# Antibody recognition of a DUF2493 domain-containing protein

Target, a DUF2493 domain-containing protein: MKVGIVGGDSSYINIVDEILDKLIKDSGVYLFTMFSAGIKGSIHTEPSLAQQYSALRGIPCVRKEYTSLDKLIQGICKEVDYLIILNDKSQPIKRLFMSYKQTGKHGSIIEI

Starting antibody Fv: VH: DVQLQESGPSLVKPSQTLSLTCSVTGDSIENKYLSWIRKFPGNRLEYMGYVAIDGTTYYNPSLKSRISITRDTSKNQYYLDLNSVTTEDTATYYCANANLRYWGQGTLVTVSA VL: DIVLTQSPATLSVTPGNSVSLSCRASQSINNLLHWYQQKSHESPRLLIKAASTLLSGIPSRFSGSGSGTDFTLSINSVETEDFGMYFCQQNYTKNYTFGGGTKLEIK

Modelled complex:
Amino acid sequence: MKVGIVGGDSSYINIVDEILDKLIKDSGVYLFTMFSAGIKGSIHTEPSLAQQYSALRGIPCVRKEYTSLDKLIQGICKEVDYLIILNDKSQPIKRLFMSYKQTGKHGSIIEI
Amino acid sequence: DVQLQESGPSLVKPSQTLSLTCSVTGDSIENKYLSWIRKFPGNRLEYMGYVAIDGTTYYNPSLKSRISITRDTSKNQYYLDLNSVTTEDTATYYCANANLRYWGQGTLVTVSA
Amino acid sequence: DIVLTQSPATLSVTPGNSVSLSCRASQSINNLLHWYQQKSHESPRLLIKAASTLLSGIPSRFSGSGSGTDFTLSINSVETEDFGMYFCQQNYTKNYTFGGGTKLEIK
């Protein structure tokens, strides 16, 4: 199962733990791959929460770079089986949520 | 702006249930996590537990048999129940968000006969 | 439980001088250590997350360092508004724990 995480930082690590524990319990899936997406050419001062979670908990992570926000949103909607949104109410997050909701795929939105 | 405010009785007798409310203004609690933390006399902080967006809870093992954290999304409120209190439960009680960045102002609860 | 040991328990300082506060974890917690300030009659205020990331609105005289088991909060040129309690907190496990605190007081 490929799990995307958008938003947040490592101060929210235990929310990710709780969601994955529940996925194991509810679906019986126990093999996860984290999915991290970025905009090509953007300056990244810190790893994404997906990358940080992978490093802290020993779960594999796939990183993909996209040429625009629109391509990133399309890529996440295509690649991800489960999307965790840590919602800071920013416009990119709102756009992603609306696009992902249209896929009918499962996910969690957490207000931060 | 989102604000958290604790409320409830300031005095509880031993063996009773301590019941507190965390009221949230400025946003819906439907998709929020909420934690309870207490501060004892002498400045010791103890994490009590959280409630998740689907009502799933985590409780500090030291409190697990006595604690209940619940919510009512229609009232935009969270609740803490602590059963069978003793004088050792005298503390200032706080609600806080998921990463403990935003805290209520706290409410002092004294447990005495 | 993960025990966080803060030292010193009390630190007396003249405004304008610099100080360092220590937090030691009973096991490695990577960088999952956060620093709070609490003044009298106020709620805890998050200053630094993930060992070294200063929150927006916190003065730049505050900084944090460390990873694993040993962590430091530093305050350059202490101001009178900085006096109060300082706590470290870990979120490496769901059972968050806090250090016992360091009281920063005027010398």
């Amino acid at each position: 199962m490929k799990v995307g995480i958008v938003g947040g930082d490592s101060s929210y690590i235990n929310i990710v733990d709780e969601i994955l524990d529940k996925l194991i319990k509810d679906s019986g899936v126990y093999l996860f791959t984290m999915f991290s997406a970025g905009i090509k050419g953007s300056i990244h001062t810190e790893p994404s929460l997906a990358q940080q979670y992978s490093a802290l908990r020993g779960i594999p992570c796939v990183r993909k770079e996209y040429t625009s926000l629109d391509k990133l949103i399309q890529g996440i909607c295509k690649e991800v089986d489960y999307l965790i949104i840590l919602n800071d109410k920013s416009q990119p997050i709102k756009r992603l949520f609306m696009s992902y909701k249209q896929t009918g795929k499962h996910g969690s939105i957490i207000e931060i | 702006d989102v604000q958290l405010q604790e409320s409830g009785p300031s005095l509880v007798k031993p063996s009773q249930t301590l019941s507190l409310t965390c009221s949230v203004t400025g946003d819906s609690i439907e998709n929020k996590y909420l934690s309870w933390i207490r501060k004892f006399p002498g400045n010791r902080l103890e994490y009590m537990g959280y409630v998740a967006i689907d009502g799933t809870t985590y409780y500090n093992p030291s409190l697990k048999s006595r604690i209940s954290i619940t919510r009512d999304t229609s009232k935009n409120q969270y609740y803490l129940d602590l059963n069978s209190v003793t004088t050792e439960d005298t503390a200032t009680y706080y609600c806080a968000n998921a990463n403990l960045r935003y805290w209520g102002q706290g409410t002092l609860v004294t447990v005495s006969a | 439980d993960i025990v966080l040991t803060q030292s010193p328990a009390t630190l007396s300082v003249t405004p304008g001088n610099s100080v360092s506060l220590s937090c030691r974890a009973s096991q490695s917690i990577n960088n999952l250590l956060h620093w709070y300030q609490q003044k009298s009659h106020e709620s805890p205020r998050l200053l630094i997350k993930a060992a070294s990331t200063l929150l927006s609105g916190i003065p730049s005289r505050f900084s944090g360092s460390g990873s694993g088991t040993d962590f430091t909060l530093s305050i350059n040129s202490v101001e009178t508004e900085d006096f109060g309690m300082y706590f470290c907190q870990q979120n490496y496990t769901k059972n968050y724990t806090f250090g016992g605190g360091t009281k920063l007081e005027i010398k």

The site has a helical stretch bearing target Asn14, Ile15, Glu18, Asp21 and Lys22, preceded by a loop from Asp9 to Tyr12. A target strand supplies Ile109, Ile110 and Glu111. The heavy chain covers the strand, and both antibody chains meet the loop and helix. Residues are numbered sequentially along each chain, not by an antibody convention.

All structures and outcomes described here are computed predictions, not measurements.

## The CDR-H1 and CDR-L3 contacts

If you make heavy-chain Tyr33Arg in the starting design, predicted binding falls sharply. The tyrosine rests against target Ile15 and Ile110 and hydrogen-bonds to Glu18, whereas the arginine variant cannot be placed reliably on the target. Arginine could in principle pair with the glutamate, but its charged tip is probably a poor replacement for a ring beside isoleucines. Tyrosine stays.

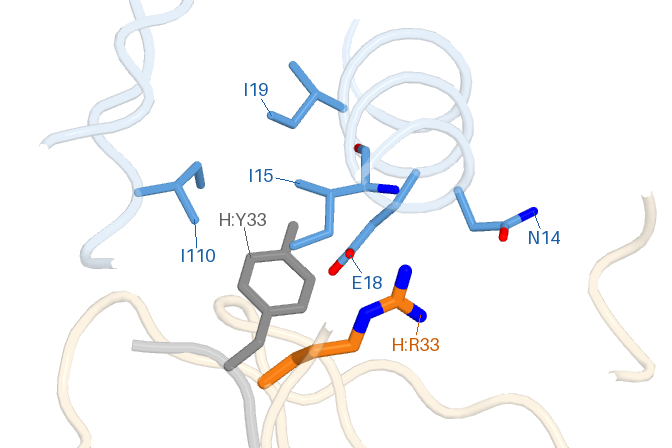
Heavy-chain Tyr33Arg near target Ile15, Glu18 and Ile110, with the old side chain gray, the new one orange and target residues blue. The close-ups each come from a single predicted structure, whose polar contacts are dashed; some don't hold up in repeat predictions, and the text doesn't count them.

With light-chain Tyr92Phe and Thr93Asp in place, predicted binding is stronger than for the starting design. Before and after, position 92 hydrogen-bonds through its backbone to target Arg57, and position 93 does the same to target Asn14. The pair removes a hydroxyl from the ring and adds a negative charge next door, but the unchanged contacts do not explain the gain. Both substitutions are carried forward.

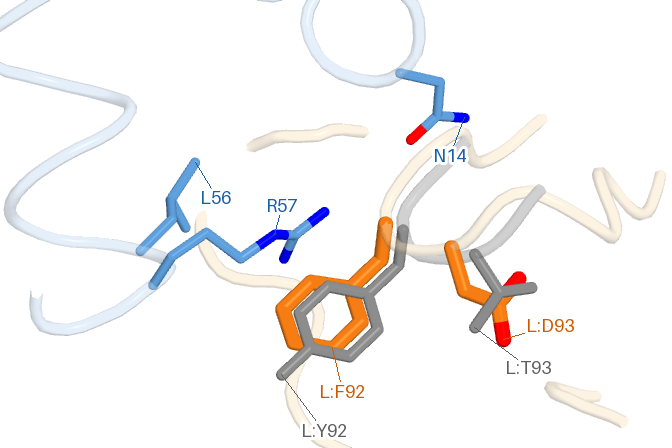
Light-chain Tyr92Phe and Thr93Asp with target Asn14, Leu56 and Arg57.

For heavy-chain Asp27Asn, predicted affinity is far below that of the best design so far. The aspartate forms a salt bridge with target Lys89 while lying near the like charge of target Glu111. Its neutral counterpart yields no dependable model of the complex, which suggests that the attraction outweighs the repulsion. Aspartate is retained.

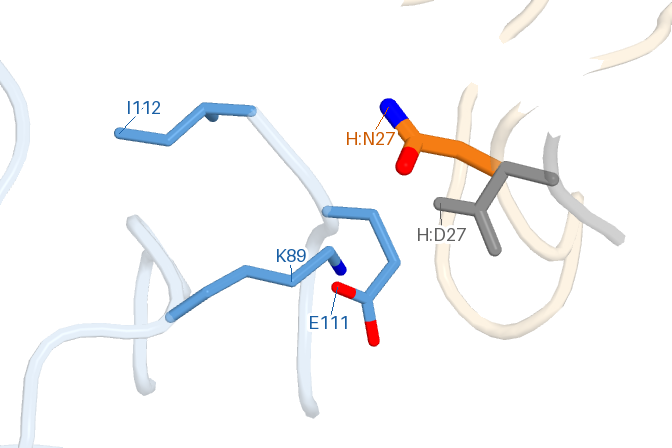
Heavy-chain Asp27Asn with target Lys89, Glu111 and Ile112.

If you make heavy-chain Tyr33Arg again, now alongside the altered light chain, modelled binding drops steeply. Here tyrosine lies against target Ile15, Glu18 and Ile110, keeping its hydrogen bond to the glutamate. Arginine once more leaves the binding geometry uncertain and is discarded.

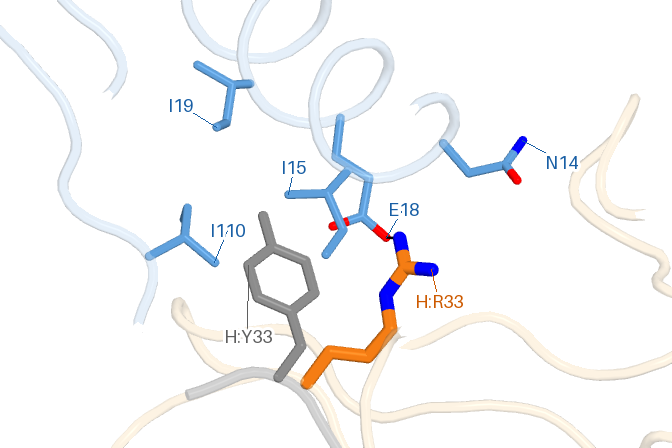
Heavy-chain Tyr33Arg among target Asn14, Ile15, Glu18, Ile19 and Ile110.

## Along the target loop and helix

With heavy-chain Asn97Ser in place, predicted binding is much weaker than for the best design so far. This CDR-H3 asparagine only grazes target Tyr12, and serine makes no persistent contact. Elsewhere, heavy-chain Ala98 loses its packing against target Tyr12, and light-chain Tyr96 loses a hydrogen bond to target Asn14. The asparagine, which is kept, may therefore hold its neighbours in position.

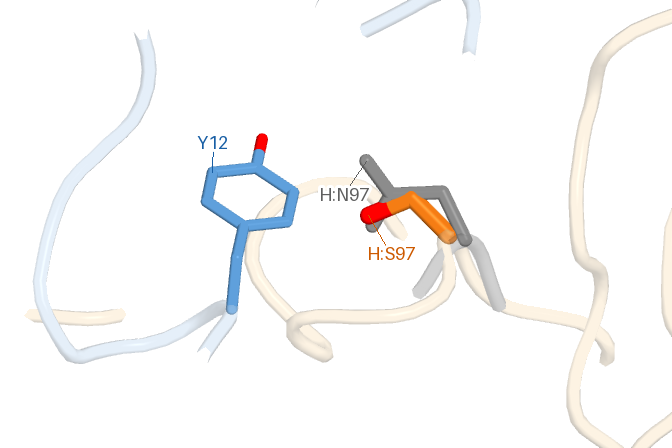
Heavy-chain Asn97Ser beside target Tyr12.

Combining heavy-chain Thr56Tyr with light-chain Lys94Ser sends computed affinity sharply down. The threonine brushes target Glu18, and the lysine forms a salt bridge with target Asp21. The variant has no reliable bound arrangement, so added bulk, lost charge or both could be responsible. Neither substitution is kept.

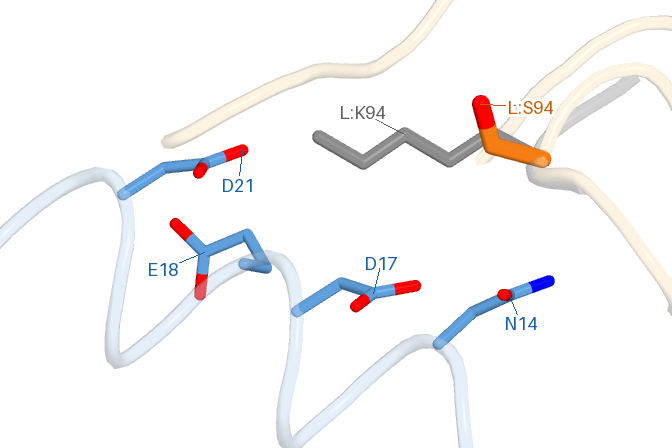
Light-chain Lys94Ser, overlaid on the earlier design's pose, with target Asn14, Asp17, Glu18 and Asp21.

If you make heavy-chain Tyr33Phe together with light-chain Asn91Gln, expected binding falls a long way. Phenylalanine lacks the hydroxyl that tyrosine offers target Glu18. Glutamine lengthens a side chain that hydrogen-bonds to the backbone of target Ser10 and Ser11, where reach is likely to matter. The complex is no longer modelled with confidence, and the two effects cannot be separated. Both substitutions are dropped.

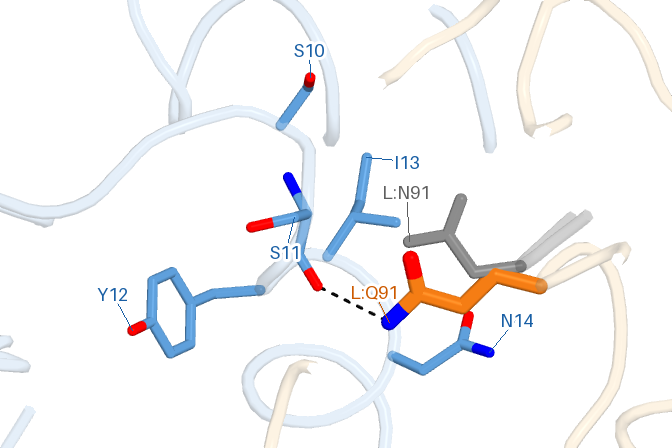
Light-chain Asn91Gln beside the target segment from Ser10 to Asn14.

With heavy-chain Asn97Tyr and Asn99Ile in place, predicted binding is far weaker than for the best design so far. Asn97 has only a glancing contact with target Tyr12, but Asn99 nestles against target Ser11 and Tyr12 and hydrogen-bonds to both. Isoleucine has no polar side-chain group for such bonds, and tyrosine may crowd the loop. Either could explain why no convincing complex emerges, and both asparagines remain.

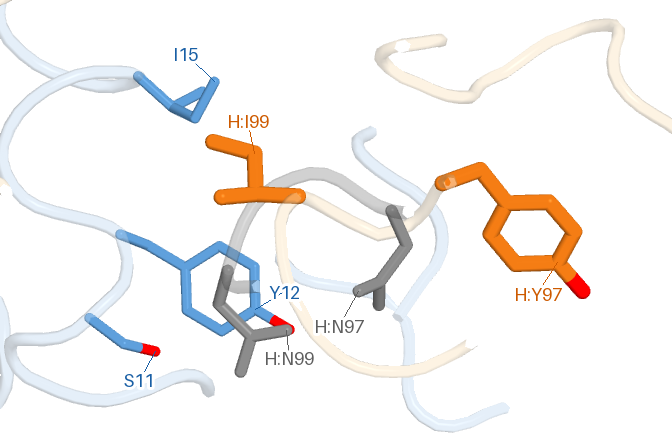
Heavy-chain Asn97Tyr and Asn99Ile with target Ser11, Tyr12 and Ile15.

## The CDR-H2 and CDR-L3 contacts

For heavy-chain Ile53Val, predicted affinity is essentially level. Both side chains pack against target Ile110, so the extra carbon of isoleucine appears to contribute little. The best design so far keeps isoleucine.

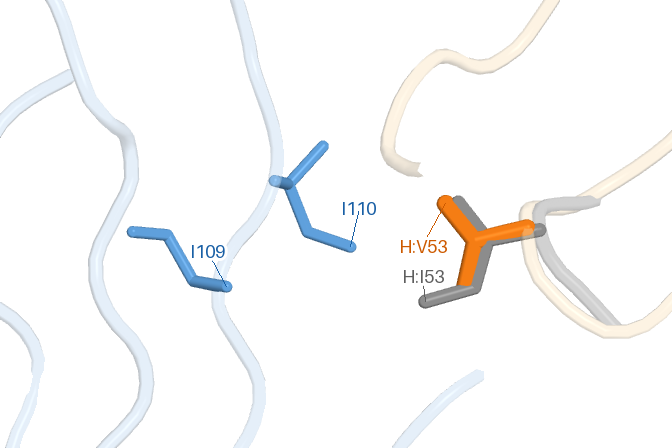
Heavy-chain Ile53Val with target Ile109 and Ile110.

If you make light-chain Asn91Arg, modelled binding goes down markedly. Asparagine hydrogen-bonds to the backbone of target Ser10 and Ser11, while the arginine variant has no trustworthy placement. A short, neutral amide probably fits this loop in a way that a long cation cannot. That reading also suits the earlier glutamine variant, although it carries a second substitution. Asparagine stays.

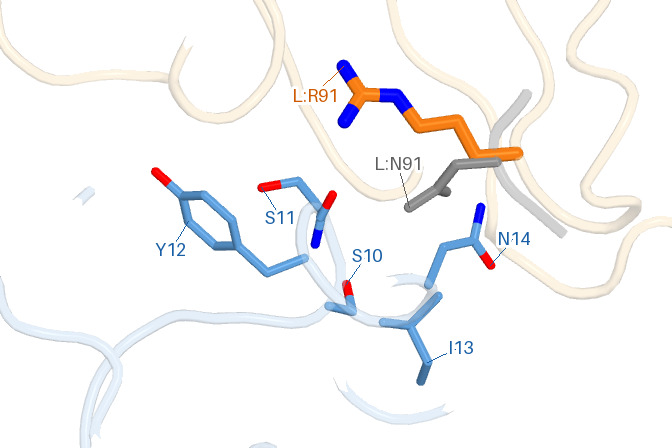
Light-chain Asn91Arg, overlaid on the earlier design's pose, with target Ser10 through Asn14.

With heavy-chain Thr56Tyr alone in place, predicted binding is much weaker than for the best design so far. Tyrosine packs against target Glu18, which threonine scarcely reaches, so more contact is not necessarily better contact. The ring may shield the carboxylate from water without compensating it, though the contacts do not establish this. Threonine is retained. Because this substitution is harmful by itself, the earlier pairing leaves the effect of light-chain Lys94Ser unknown.

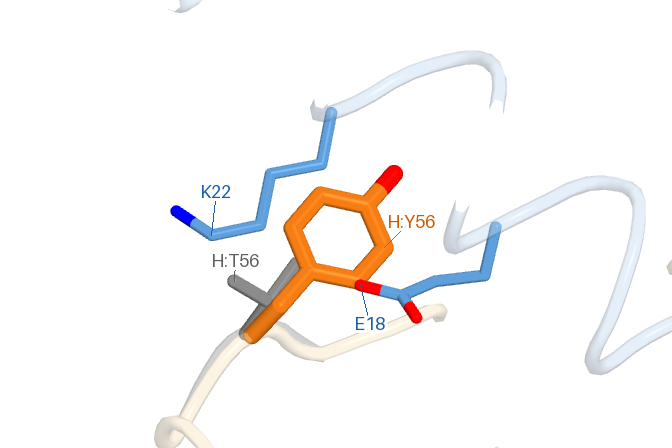
Heavy-chain Thr56Tyr with target Glu18 and Lys22.

## The target strand and the adjoining helix

Heavy-chain Asn31Arg moves predicted affinity up. Like asparagine, arginine lies against target Ile109 and makes a backbone-to-backbone hydrogen bond with target Glu111, but it also packs against that glutamate. Greater reach and a positive charge near an acidic residue plausibly help, although no salt bridge is modelled. The substitution is carried forward.

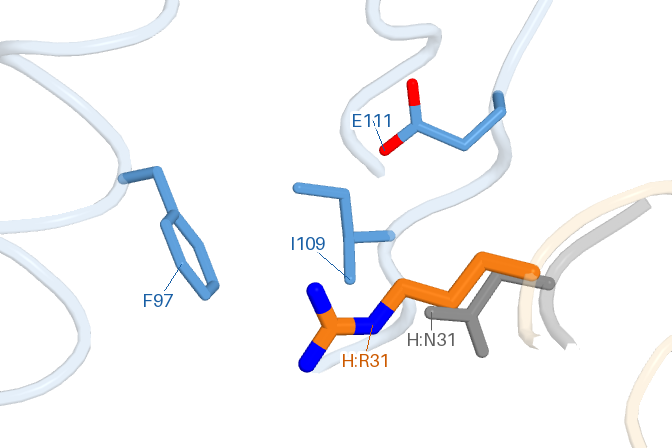
Heavy-chain Asn31Arg with target Phe97, Ile109 and Glu111.

If you next make heavy-chain Tyr50Arg, computed binding goes up. A ring resting on target Glu18 gives way to a salt bridge with it. Heavy-chain Tyr33 loses its hydrogen bond to that glutamate, heavy-chain Asp54 is no longer close to its like charge, and light-chain Asn30 ceases to pack against target Leu56. Better charge pairing around the glutamate seems to outweigh the lost contacts. This variant becomes the best design so far.

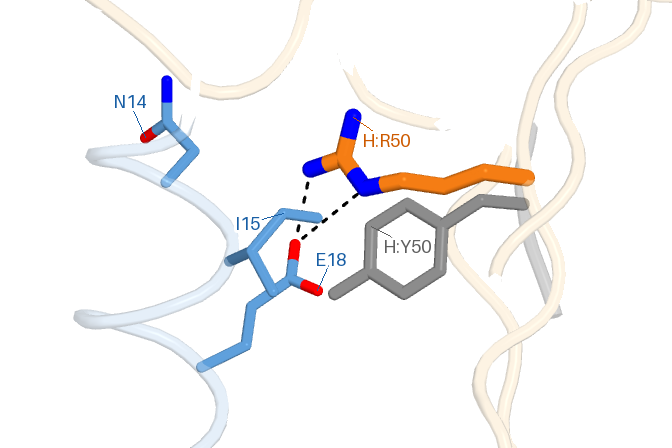
Heavy-chain Tyr50Arg with target Asn14, Ile15 and Glu18.

With heavy-chain Tyr33Trp in place, predicted binding is weaker than for the best design so far. Tryptophan preserves the packing against target Ile15 and Ile110 and extends it to Glu18. Light-chain Leu32 also gains contact with target Leu56, and light-chain Tyr96 gains a hydrogen bond to target Asn14. These additions do not explain the decline, though the larger ring may fit less comfortably. Tyrosine is kept.

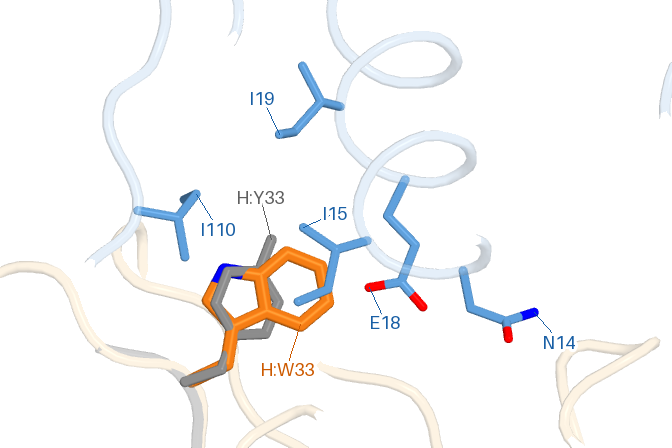
Heavy-chain Tyr33Trp with target Ile15, Glu18 and Ile110.

For light-chain Asp93Thr, a return to the starting residue, predicted affinity is about unchanged. Either residue hydrogen-bonds to target Asn14 through its backbone, which needs no particular side chain. This hints that light-chain Tyr92Phe supplies the earlier paired gain, although the heavy chain has since changed. Aspartate stays.

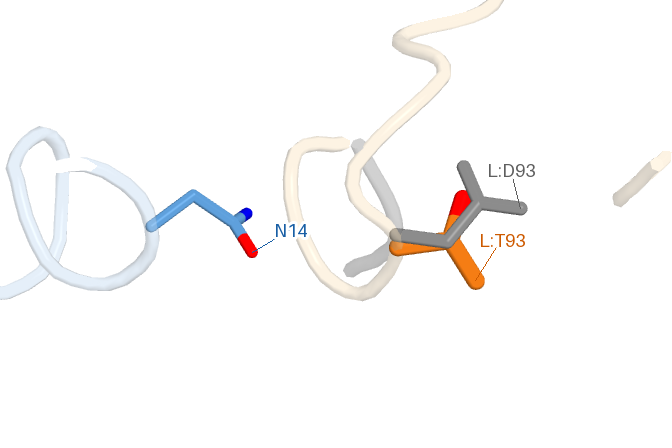
Light-chain Asp93Thr beside target Asn14.

## The interface as a whole

The best design overall carries heavy-chain Asn31Arg and Tyr50Arg with light-chain Tyr92Phe and Thr93Asp. It is predicted to bind far better than the starting design, and its interface is modelled with confidence. In that model, light-chain Phe92 rests against target Leu56.

Final sequence: VH: DVQLQESGPSLVKPSQTLSLTCSVTGDSIERKYLSWIRKFPGNRLEYMGRVAIDGTTYYNPSLKSRISITRDTSKNQYYLDLNSVTTEDTATYYCANANLRYWGQGTLVTVSA VL: DIVLTQSPATLSVTPGNSVSLSCRASQSINNLLHWYQQKSHESPRLLIKAASTLLSGIPSRFSGSGSGTDFTLSINSVETEDFGMYFCQQNFDKNYTFGGGTKLEIK

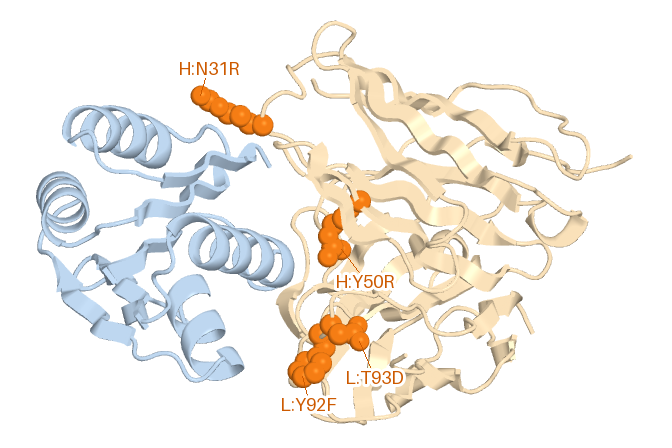
The final complex, with the target pale blue, the binder pale orange and side chains that differ from the start as orange spheres.

The predictions favor nonpolar packing surrounded by complementary charge. Target Ile15 and Ile110 are best served, among the residues tried, by tyrosine at heavy-chain 33, with isoleucine or valine at heavy-chain 53. Around them, the preference is for arginine at heavy-chain 50 opposite target Glu18, arginine at heavy-chain 31 beside target Glu111, and aspartate at heavy-chain 27 opposite target Lys89.

At the target loop, the predictions favor keeping the short amides of light-chain Asn91 and heavy-chain Asn97, and probably heavy-chain Asn99, which is changed only in a pair. Phenylalanine appears to suit light-chain 92, while light-chain 93 accepts aspartate or threonine. They disfavor arginine or tryptophan at heavy-chain 33, arginine at light-chain 91, tyrosine at heavy-chain 56 and asparagine at heavy-chain 27. Positive charge is expected to help where it reaches an acidic target residue without displacing nonpolar packing or closely fitted hydrogen bonds.